# Mutations at a nanobody's interface with a Panagrolaimus DUF4440 protein

The starting design is a nanobody modelled against a DUF4440 domain-containing protein from Panagrolaimus.

Starting design: QVQLQESGGGLVQAGGSLRLSCAASGRIPSIDAMGWYRQAPGKERELVATIDFDGDPNYADSVRGRFTIARDNAKNTVYLQMNSLNPEDTAVYYCNAEIQFGFRGSTYDYWGQGTQVTVSS

Target: MKYFVAKDAKGLTSLYHPDAVLIHQGKWCVYGTDEILKKNEEIVNMTWDFDLEEVSTEGTGDGKFVIHKSNFTGKSDPNKKGWFAQIYMKGDDGKFLIVHDIFNM

A model of the two together, with the target as the first chain:
């Protein structure tokens, strides 16, 4: 499984639905793409050196939602590890956008 | 969980045609890009063609004008129509799918097991 770094904060934020929530479990939660963009501006300035392991990717029977779960581990600091879980919702154009994104680190 | 299954390879005479198919299975979100790569004996794997979600293709120079890539987003399937084949097209052809899951901009690459294409002179 290969891992690639996002180009910029606007590009990363474009993956989110306008009504999405982004949650750092136990730390903070932000709603909507304006607040998510602010968080993503912080993220693109960070070190991105993580290995990812897909845990599961499962869709609902109606094809409208997908739940993706992965683990991550820092390449340069193996004590930096955690997980994330994302719910994608299918839009009218057939593209999926993140409506719920939670991670722990 | 995502599995890619290629089909359509085989043996063909020079000047002939083949059509490859690759279906991505599993309950997955939109696939950002799908494509075909090939590896001939003693060579590195090389790009043949890619196509993004909106249907915009990109081709290696060596196949431009002879090969056509298309995708069916409803079936998560990519096709490669190969015309005017020559012996230099002989290779194992691998299907690729890129899915962006959004964690810090990460893109996951998925690969098929490959299908052999052999073009005899």
């Amino acid at each position: 499984m290969k891992y690639f770094v996002a180009k910029d904060a606007k590009g990363l934020t474009s993956l989110y639905h306008p009504d999405a929530v982004l949650i750092h479990q136990g730390k903070w939660c932000v709603y909507g793409t304006d607040e998510i963009l602010k968080k993503n501006e912080e993220i693109v300035n960070m070190t991105w050196d993580f290995d990812l392991e897909e845990v599961s990717t499962e869709g609902t029977g109606d094809g409208k939602f997908v739940i993706h779960k992965s683990n991550f581990t820092g390449k340069s600091d193996p004590n930096k590890k955690g997980w994330f879980a994302q719910i994608y919702m299918k839009g009218d154009d057939g593209k999926f956008l993140i409506v719920h994104d939670i991670f722990n680190m | 969980q995502v599995q890619l299954q290629e089909s359509g390879g085989g043996l063909v005479q020079a000047g002939g045609s083949l059509r490859l198919s690759c279906a991505a299975s599993g309950r997955i979100p939109s696939i950002d890009a799908m494509g075909w790569y090939r590896q001939a004996p003693g060579k590195e794997r090389e790009l043949v063609a890619t196509i993004d979600f909106d249907g915009d293709p990109n081709y290696a120079d060596s196949v431009r004008g002879r090969f056509t890539i298309a995708r069916d987003n409803a079936k998560n399937t990519v096709y490669l129509q190969m015309n005017s084949l020559n012996p230099e097209d002989t290779a194992v052809y691998y299907c690729n799918a890129e899915i962006q899951f959004g964690f810090r901009g990460s893109t996951y690459d998925y690969w098929g097991q490959g299908t052999q294409v052999t073009v005899s002179s």

Numbering is sequential along each chain, without an antibody scheme. The binder's CDR3 lays Phe101, Phe103 and Tyr108 against the target's strands, while Arg104 reaches target Ile43 and Trp48. CDR1 sits beside target Val66, Tyr88 and Phe96, and CDR2 meets target Lys95.

Every structure and outcome here comes from computational prediction, and nothing is measured in a laboratory. Each candidate is made from, and compared with, the best design so far.

## S106Y+T107G

In CDR3, Ser106 only grazes target Phe4 and Leu52, and Thr107 brushes the target's N-terminal segment. With tyrosine and glycine there, the candidate is predicted to bind more tightly, and both mutations are kept. Tyr106 nestles among target Tyr3, Val5, Phe50 and Leu52, hydrogen-bonding to Asp49 and the Phe50 backbone. Binder Gly107 and Gly105 form backbone hydrogen bonds with target Phe4 and Ala6, respectively. Added burial and strand-like pairing may both help.

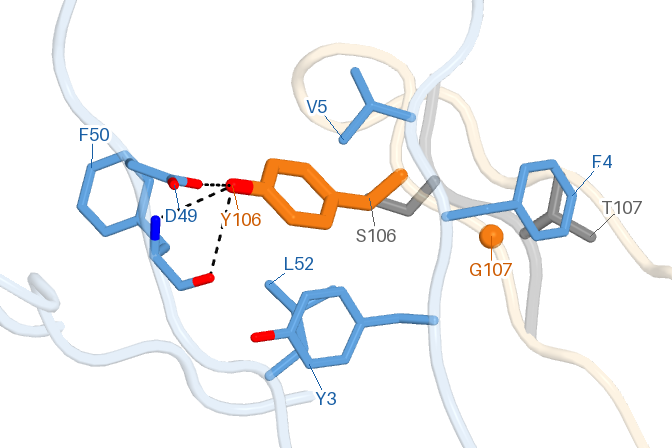
S106Y+T107G near target Tyr3, Phe4, Phe50 and Leu52, with old side chains gray, new ones orange and target residues blue. Only one of the repeated predictions is pictured each time, with dashes for its possible hydrogen bonds; some don't hold up in repeat predictions, and the text doesn't count them.

## D32H+F101I+F103Q

Binder Asp32 lies at the edge of target Leu15. The binder's Phe101 rests on target His68 and Tyr88, and its Phe103 on the target's Phe72, Phe84 and Phe103. This candidate is predicted to bind far more weakly. It has no reliable placement, plausibly because two rings leave an aromatic surface.

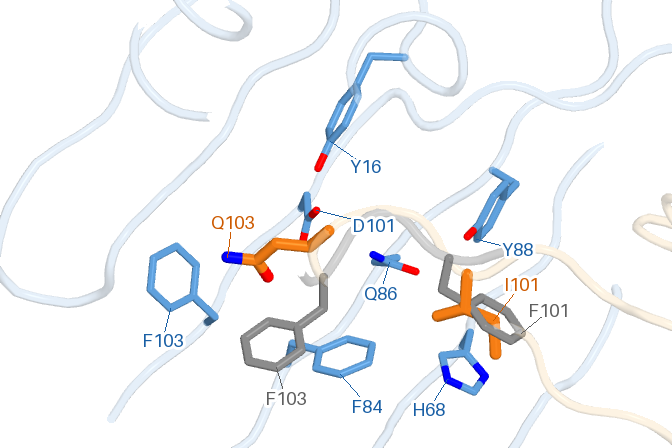
F101I+F103Q beside target His68, Phe84, Tyr88 and Phe103.

## S30M+G107W

Binder Ser30 hydrogen-bonds to the backbone of target Phe96, and Gly107 pairs with target Phe4. Enlarging both weakens predicted binding. Met30 reaches target Val66, Tyr88 and Phe96, but Trp107 pairs with target Tyr3 instead, and binder Glu98 and Gln100 leave target Phe4. The indole may push the pairing out of register.

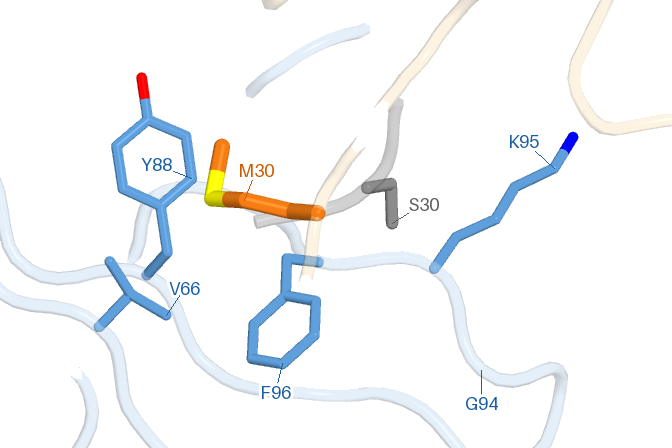
S30M with target Val66, Tyr88 and Phe96.

## F103V+Y106Q+Y110H

Three CDR3 rings are replaced: Phe103 in the target's phenylalanine cluster, Tyr106 by target Phe50 and Leu52, and Tyr110 by target Met1 and Glu54. The result is predicted to bind much more weakly and cannot be positioned with confidence. Lost hydrophobic bulk is a likely cause.

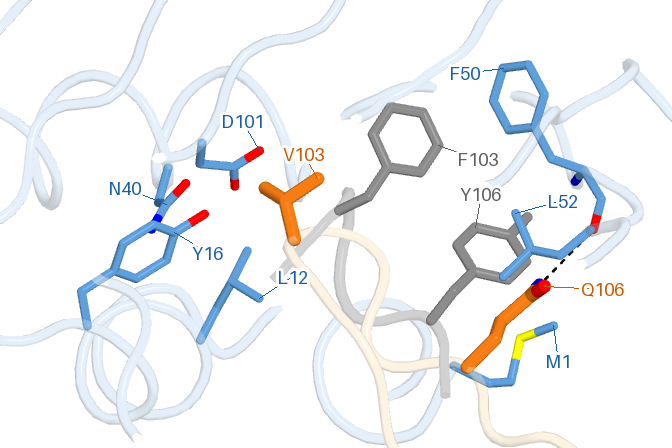
F103V+Y106Q near target Tyr16, Phe50 and Leu52.

## R27E+D32Q+R104M+D109W

In CDR1, Arg27 lies along target Gly59 to Gly61, and Asp32 skims target Leu15. In CDR3, Arg104 contacts target Ile43 and Phe50, and Asp109 pairs with target Lys2. Predicted to bind more tightly, this candidate becomes the best design so far.

Glu27 hydrogen-bonds to the backbone of target Gly59, and Gln32 settles against target Leu15. Met104 meets target Ile43, Trp48 and Met105, while Trp109 keeps the pairing and covers target Tyr3 and Phe4. Uncharged side chains probably suit these nonpolar patches, although the contributions cannot be separated.

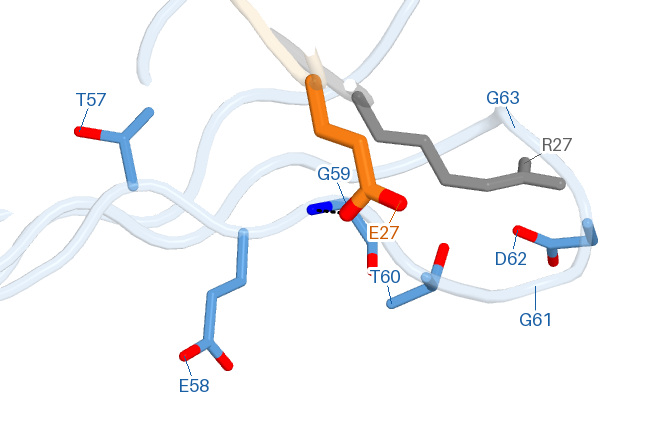
R27E beside target Glu58, Gly59, Thr60 and Gly61.

## F53D+Q100Y+W109E

Binder Phe53 leans on target Lys95, Gln100 on target Leu15, and Trp109 on target Tyr3 and Phe4. The mutant is predicted to bind more weakly. Tyr100 touches target Phe4, Ala6 and Leu15, but Asp53 and Glu109 scarcely reach the target, and the pairing with target Lys2 disappears. Those losses appear to outweigh the new ring.

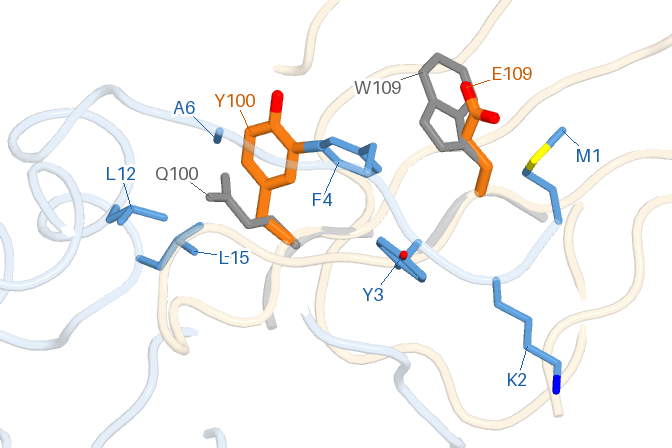
Q100Y+W109E with target Lys2, Tyr3, Phe4 and Leu15.

## F101L+G102F+Y106W+Y108F

Binder Phe101 contacts target His68 and Tyr88, and Gly102 sits near target Leu15, Tyr16 and Gln86. Tyr106 hydrogen-bonds to target Trp48 and Phe50, and Tyr108 to target Glu54 and Ser70. Predicted binding is far weaker, with no dependable arrangement of the complex. Crowding at binder position 102 and loss of the ring at 101 are possible causes.

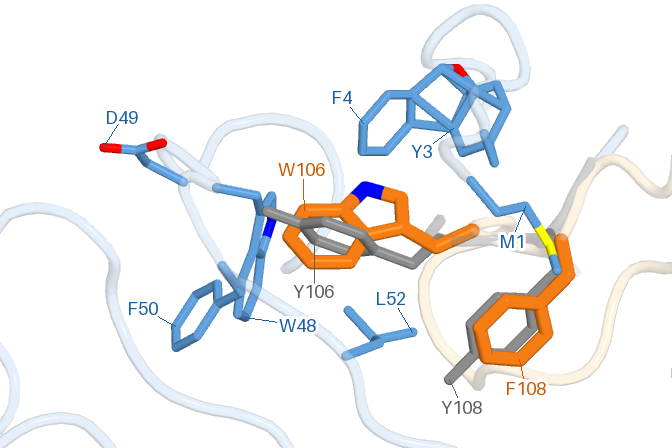
Y106W+Y108F near target Tyr3, Trp48, Phe50 and Leu52.

## I28Y+F101Y

Ile28 in CDR1 makes only glancing contact with target Thr57, Val66 and Phe96, while Phe101 lies against target His68 and Tyr88. The double tyrosine mutant is predicted to bind more tightly and is carried forward. Tyr28 remains peripheral, whereas Tyr101 keeps both neighbours and adds target Phe84. Fuller packing may explain the gain, but neither mutation is tested alone.

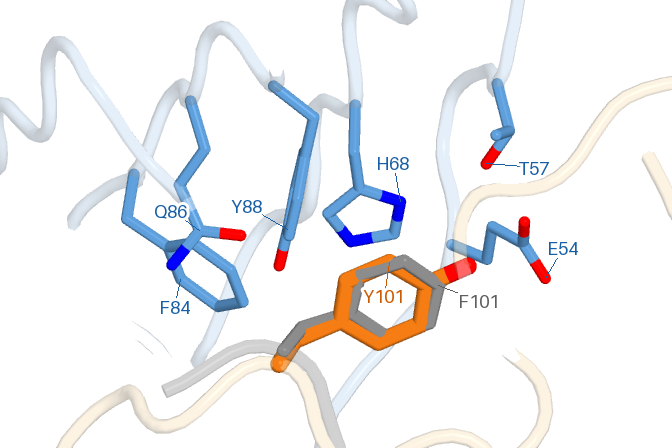
F101Y among target His68, Phe84, Gln86 and Tyr88.

## Y101F+M104L+Y108L

Binder Tyr101 touches target His68, Phe84 and Tyr88; Met104 touches target Ile43, Trp48 and Phe103; and Tyr108 hydrogen-bonds to target Glu54 and Ser70. This combination is predicted to bind more weakly. Phe101 lacks the contact with target Tyr88, Leu104 trades target Phe103 for Phe50, and Leu108 moves to target Tyr3. The cost may be spread across these changes.

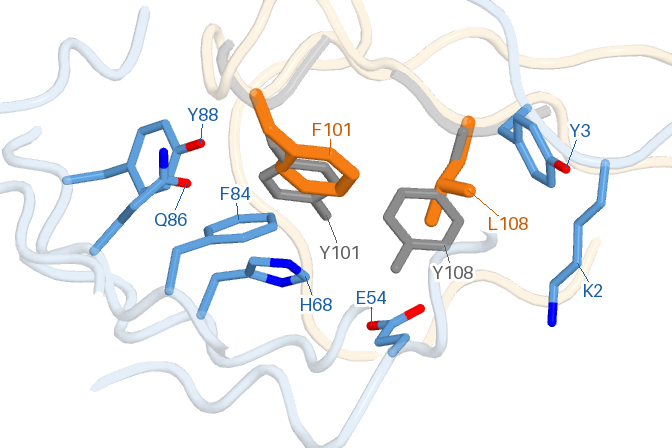
Y101F+Y108L with target Tyr3, Glu54, His68 and Phe84.

## E27I+F103R+Y106W

Binder Glu27 hydrogen-bonds to target Gly59, Phe103 occupies the target's phenylalanine cluster, and Tyr106 bonds to the backbones of target Trp48 and Phe50. Modelled binding weakens. Ile27 and Trp106 find packing partners but lose those hydrogen bonds, and Arg103 forms a salt bridge with target Asp101 while leaving target Phe50 and Phe72. The bridge may not repay placing a charge among rings.

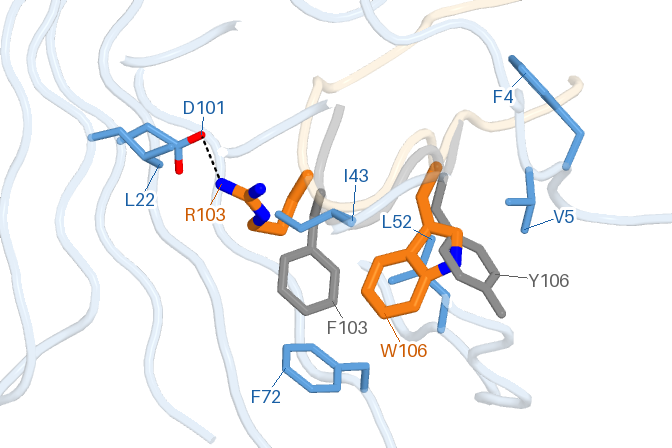
F103R+Y106W near target Val5, Leu52, Phe72 and Asp101.

## I99F+F103R+G105P+Y106R

In CDR3, Ile99 grazes target Phe4, Gly105 pairs with target Ala6, and Phe103 and Tyr106 both adjoin target Phe50. The candidate is predicted to bind far more weakly, and the binder shifts. Phe99 finds no stable partner, Arg103 turns toward target Lys39 and Asn40, Pro105 pairs with target Met1, and Arg106 approaches the like-charged target Lys75. Disrupted pairing and misplaced charge probably combine.

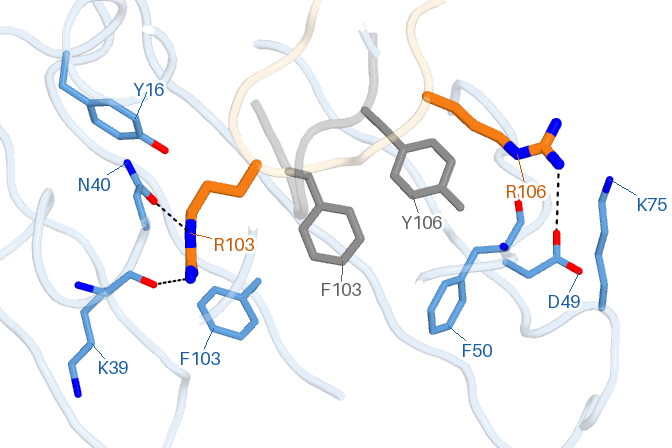
F103R+Y106R with target Tyr16, Lys39, Asn40 and Lys75.

## M104G+Y108H

Binder Met104 rests on target Ile43, Trp48 and Phe103, and Tyr108 on target Leu52 and Glu54. With both shortened, the design is predicted to bind more weakly. Gly104 makes little contact, His108 moves to target Tyr3, and binder Tyr110 stops resting on target Glu54. Vacating the methionine's hydrophobic site is a plausible cost.

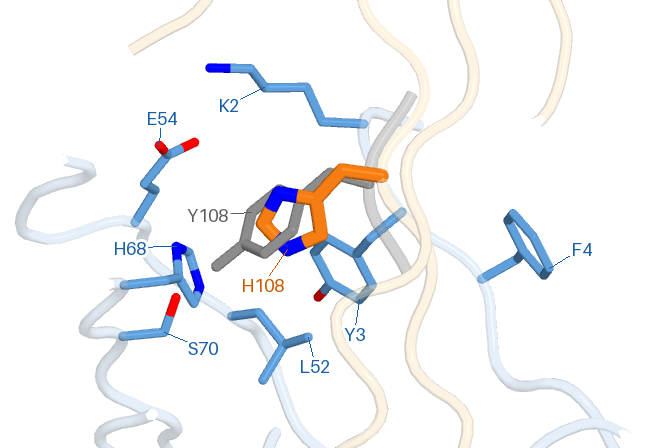
Y108H beside target Tyr3, Leu52, Glu54 and Ser70.

## S30E+Y106L+Y108E

Binder Ser30 bonds to the backbone of target Phe96, Tyr106 spans target Tyr3, Val5, Trp48, Phe50 and Leu52, and Tyr108 bonds to target Glu54 and Ser70. The candidate is predicted to bind more tightly, and all three mutations are retained.

Glu30 keeps the hydrogen bond and also lies against target Phe96. Leu106 contacts target Phe50 and Leu52, and Glu108 meets target Tyr3. Binder Phe103 now sits by target Leu22, Trp28, Lys39 and Ile43. This repacking may help, but with so much given up, the contacts do not clearly explain the gain.

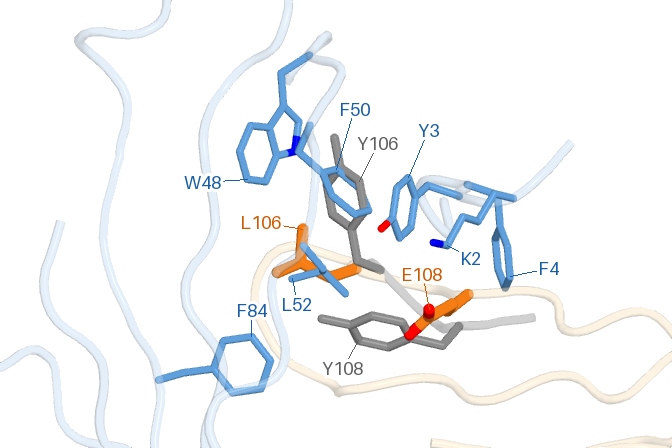
Y106L+Y108E near target Tyr3, Trp48, Phe50 and Leu52.

## F103A+L106H+E108Q

Binder Phe103 fills the site around target Leu22 and Trp28, Leu106 covers target Phe50 and Leu52, and Glu108 touches target Tyr3. These mutations weaken predicted binding. Of the ring's packing partners, Ala103 retains only target Leu22. His106 moves to target Phe4 and Trp48, Gln108 moves to target Leu52, and the pairing with target Ala6 is lost. Reduced hydrophobic burial likely contributes.

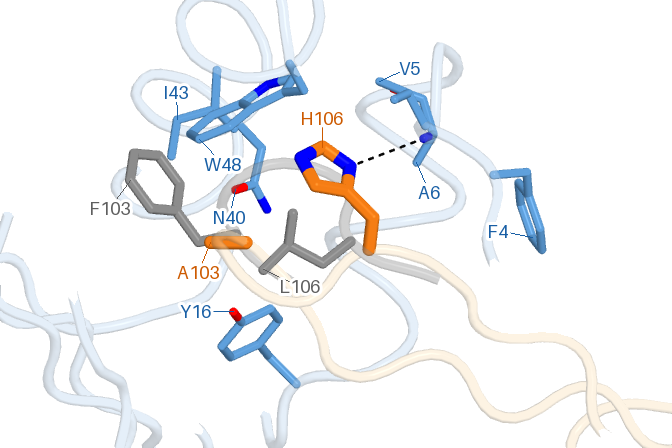
F103A+L106H with target Phe4, Tyr16, Ile43 and Trp48.

## F53A+Y110F

Phe53 in CDR2 lies over target Gly94 and Lys95, whereas binder Tyr110 now has no lasting contact. This candidate is predicted to bind more weakly. Ala53 hardly reaches target Lys95, and Phe110 stays unengaged. Binder Asp54 gains a salt bridge to that lysine, which seemingly fails to compensate for the lost packing.

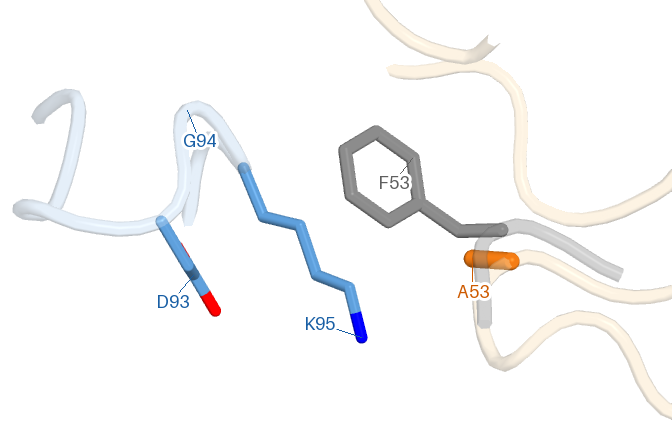
F53A beside target Asp93, Gly94 and Lys95.

## E30S+Y101P+G107S

Binder Glu30 contacts target Phe96, Tyr101 contacts target Leu52, His68 and Phe84, and Gly107 pairs with target Phe4. The mutant is predicted to bind much more weakly, and its placement is uncertain. Proline removes a ring and may disturb the backbone hydrogen bond to target Gln86, while serine may hinder a conformation that glycine allows.

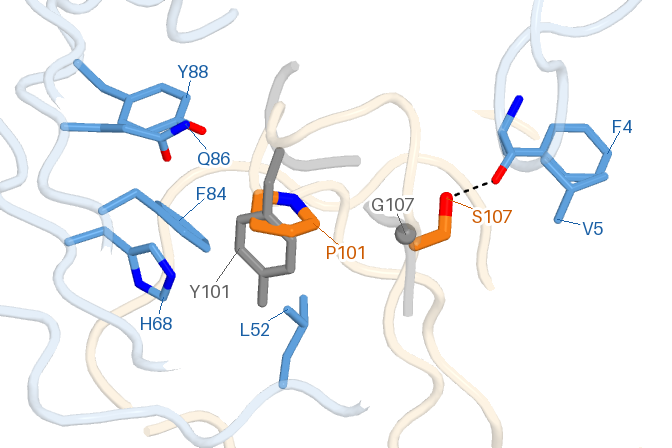
Y101P+G107S near target Phe4, His68, Phe84 and Gln86.

## F103V+M104L+G105L

Binder Phe103 adjoins target Leu22 and Trp28, Met104 meets target Trp48, Phe72 and Met105, and Gly105 pairs with target Ala6. Weaker binding is predicted. Leu104 preserves the methionine's contacts, but Val103 reaches only the target's Phe103. Leu105 touches target Leu12 and Val44, and the pairing with target Ala6 and Phe4 is lost. An underfilled site and a distorted loop could both matter.

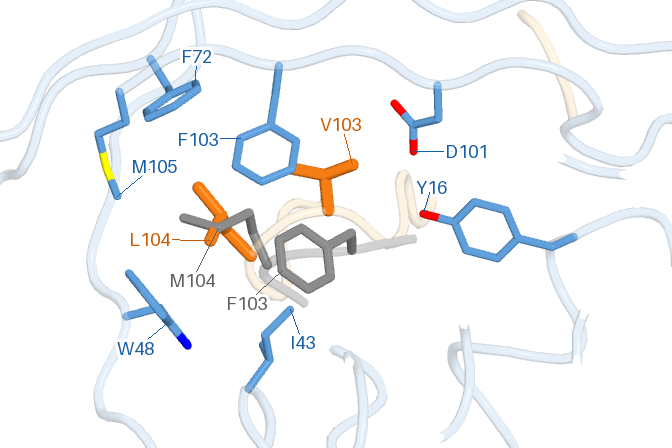
F103V+M104L with target Trp48, Phe72, Phe103 and Met105.

## F53I+Y101T

Binder Phe53 covers target Gly94 and Lys95, and Tyr101 lies among target Leu52, His68 and Phe84. The candidate is predicted to bind far more weakly. Ile53 keeps target Lys95, while Thr101 retains its backbone bond to target Gln86 but otherwise meets only target Phe84. Binder Phe103 also shifts, suggesting that the ring at 101 helps organize CDR3.

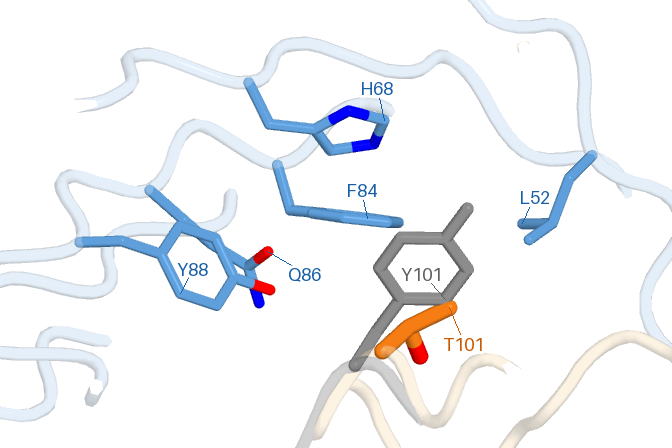
Y101T among target Leu52, His68, Phe84 and Gln86.

## The resulting design and what the predictions favor

The best design overall carries R27E+I28Y+S30E+D32Q+F101Y+R104M+S106L+T107G+Y108E+D109W. It is predicted to bind far more tightly than the starting design, with a confidently modelled interface.

Final design: QVQLQESGGGLVQAGGSLRLSCAASGEYPEIQAMGWYRQAPGKERELVATIDFDGDPNYADSVRGRFTIARDNAKNTVYLQMNSLNPEDTAVYYCNAEIQYGFMGLGEWYWGQGTQVTVSS

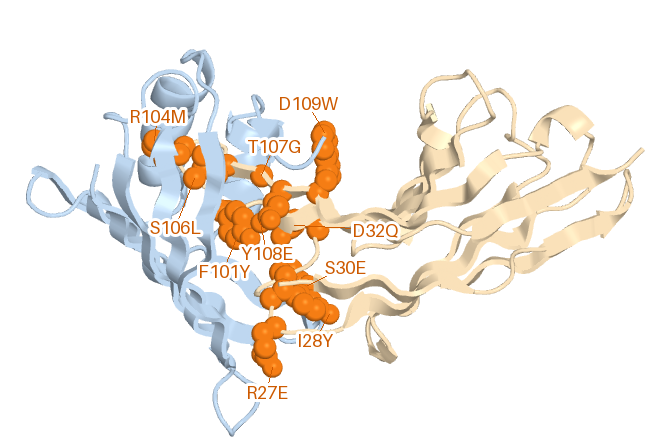
The final complex, with the target pale blue, the binder pale orange and side chains that differ from the start as orange spheres.

Because the mutations come in groups, preferences at single positions are inferences. The predictions favor a CDR3 that fills the target's hydrophobic surface: an aromatic ring at 101 against target His68 and Phe84, phenylalanine at 103, methionine at 104 beside target Trp48, and leucine or tyrosine at 106 over target Phe50 and Leu52. They also favor backbone pairing with the target's N-terminal segment through binder Gly105, Gly107 and Trp109, whose ring covers target Phe4.

At the rim, the predictions favor binder Phe53 against target Lys95 and accept polar residues at 27, 30 and 32, while 108 need not be aromatic. They argue against removing the rings at binder positions 53, 101 and 103, placing charge at 103 or 106, and enlarging the glycines at 102, 105 and 107.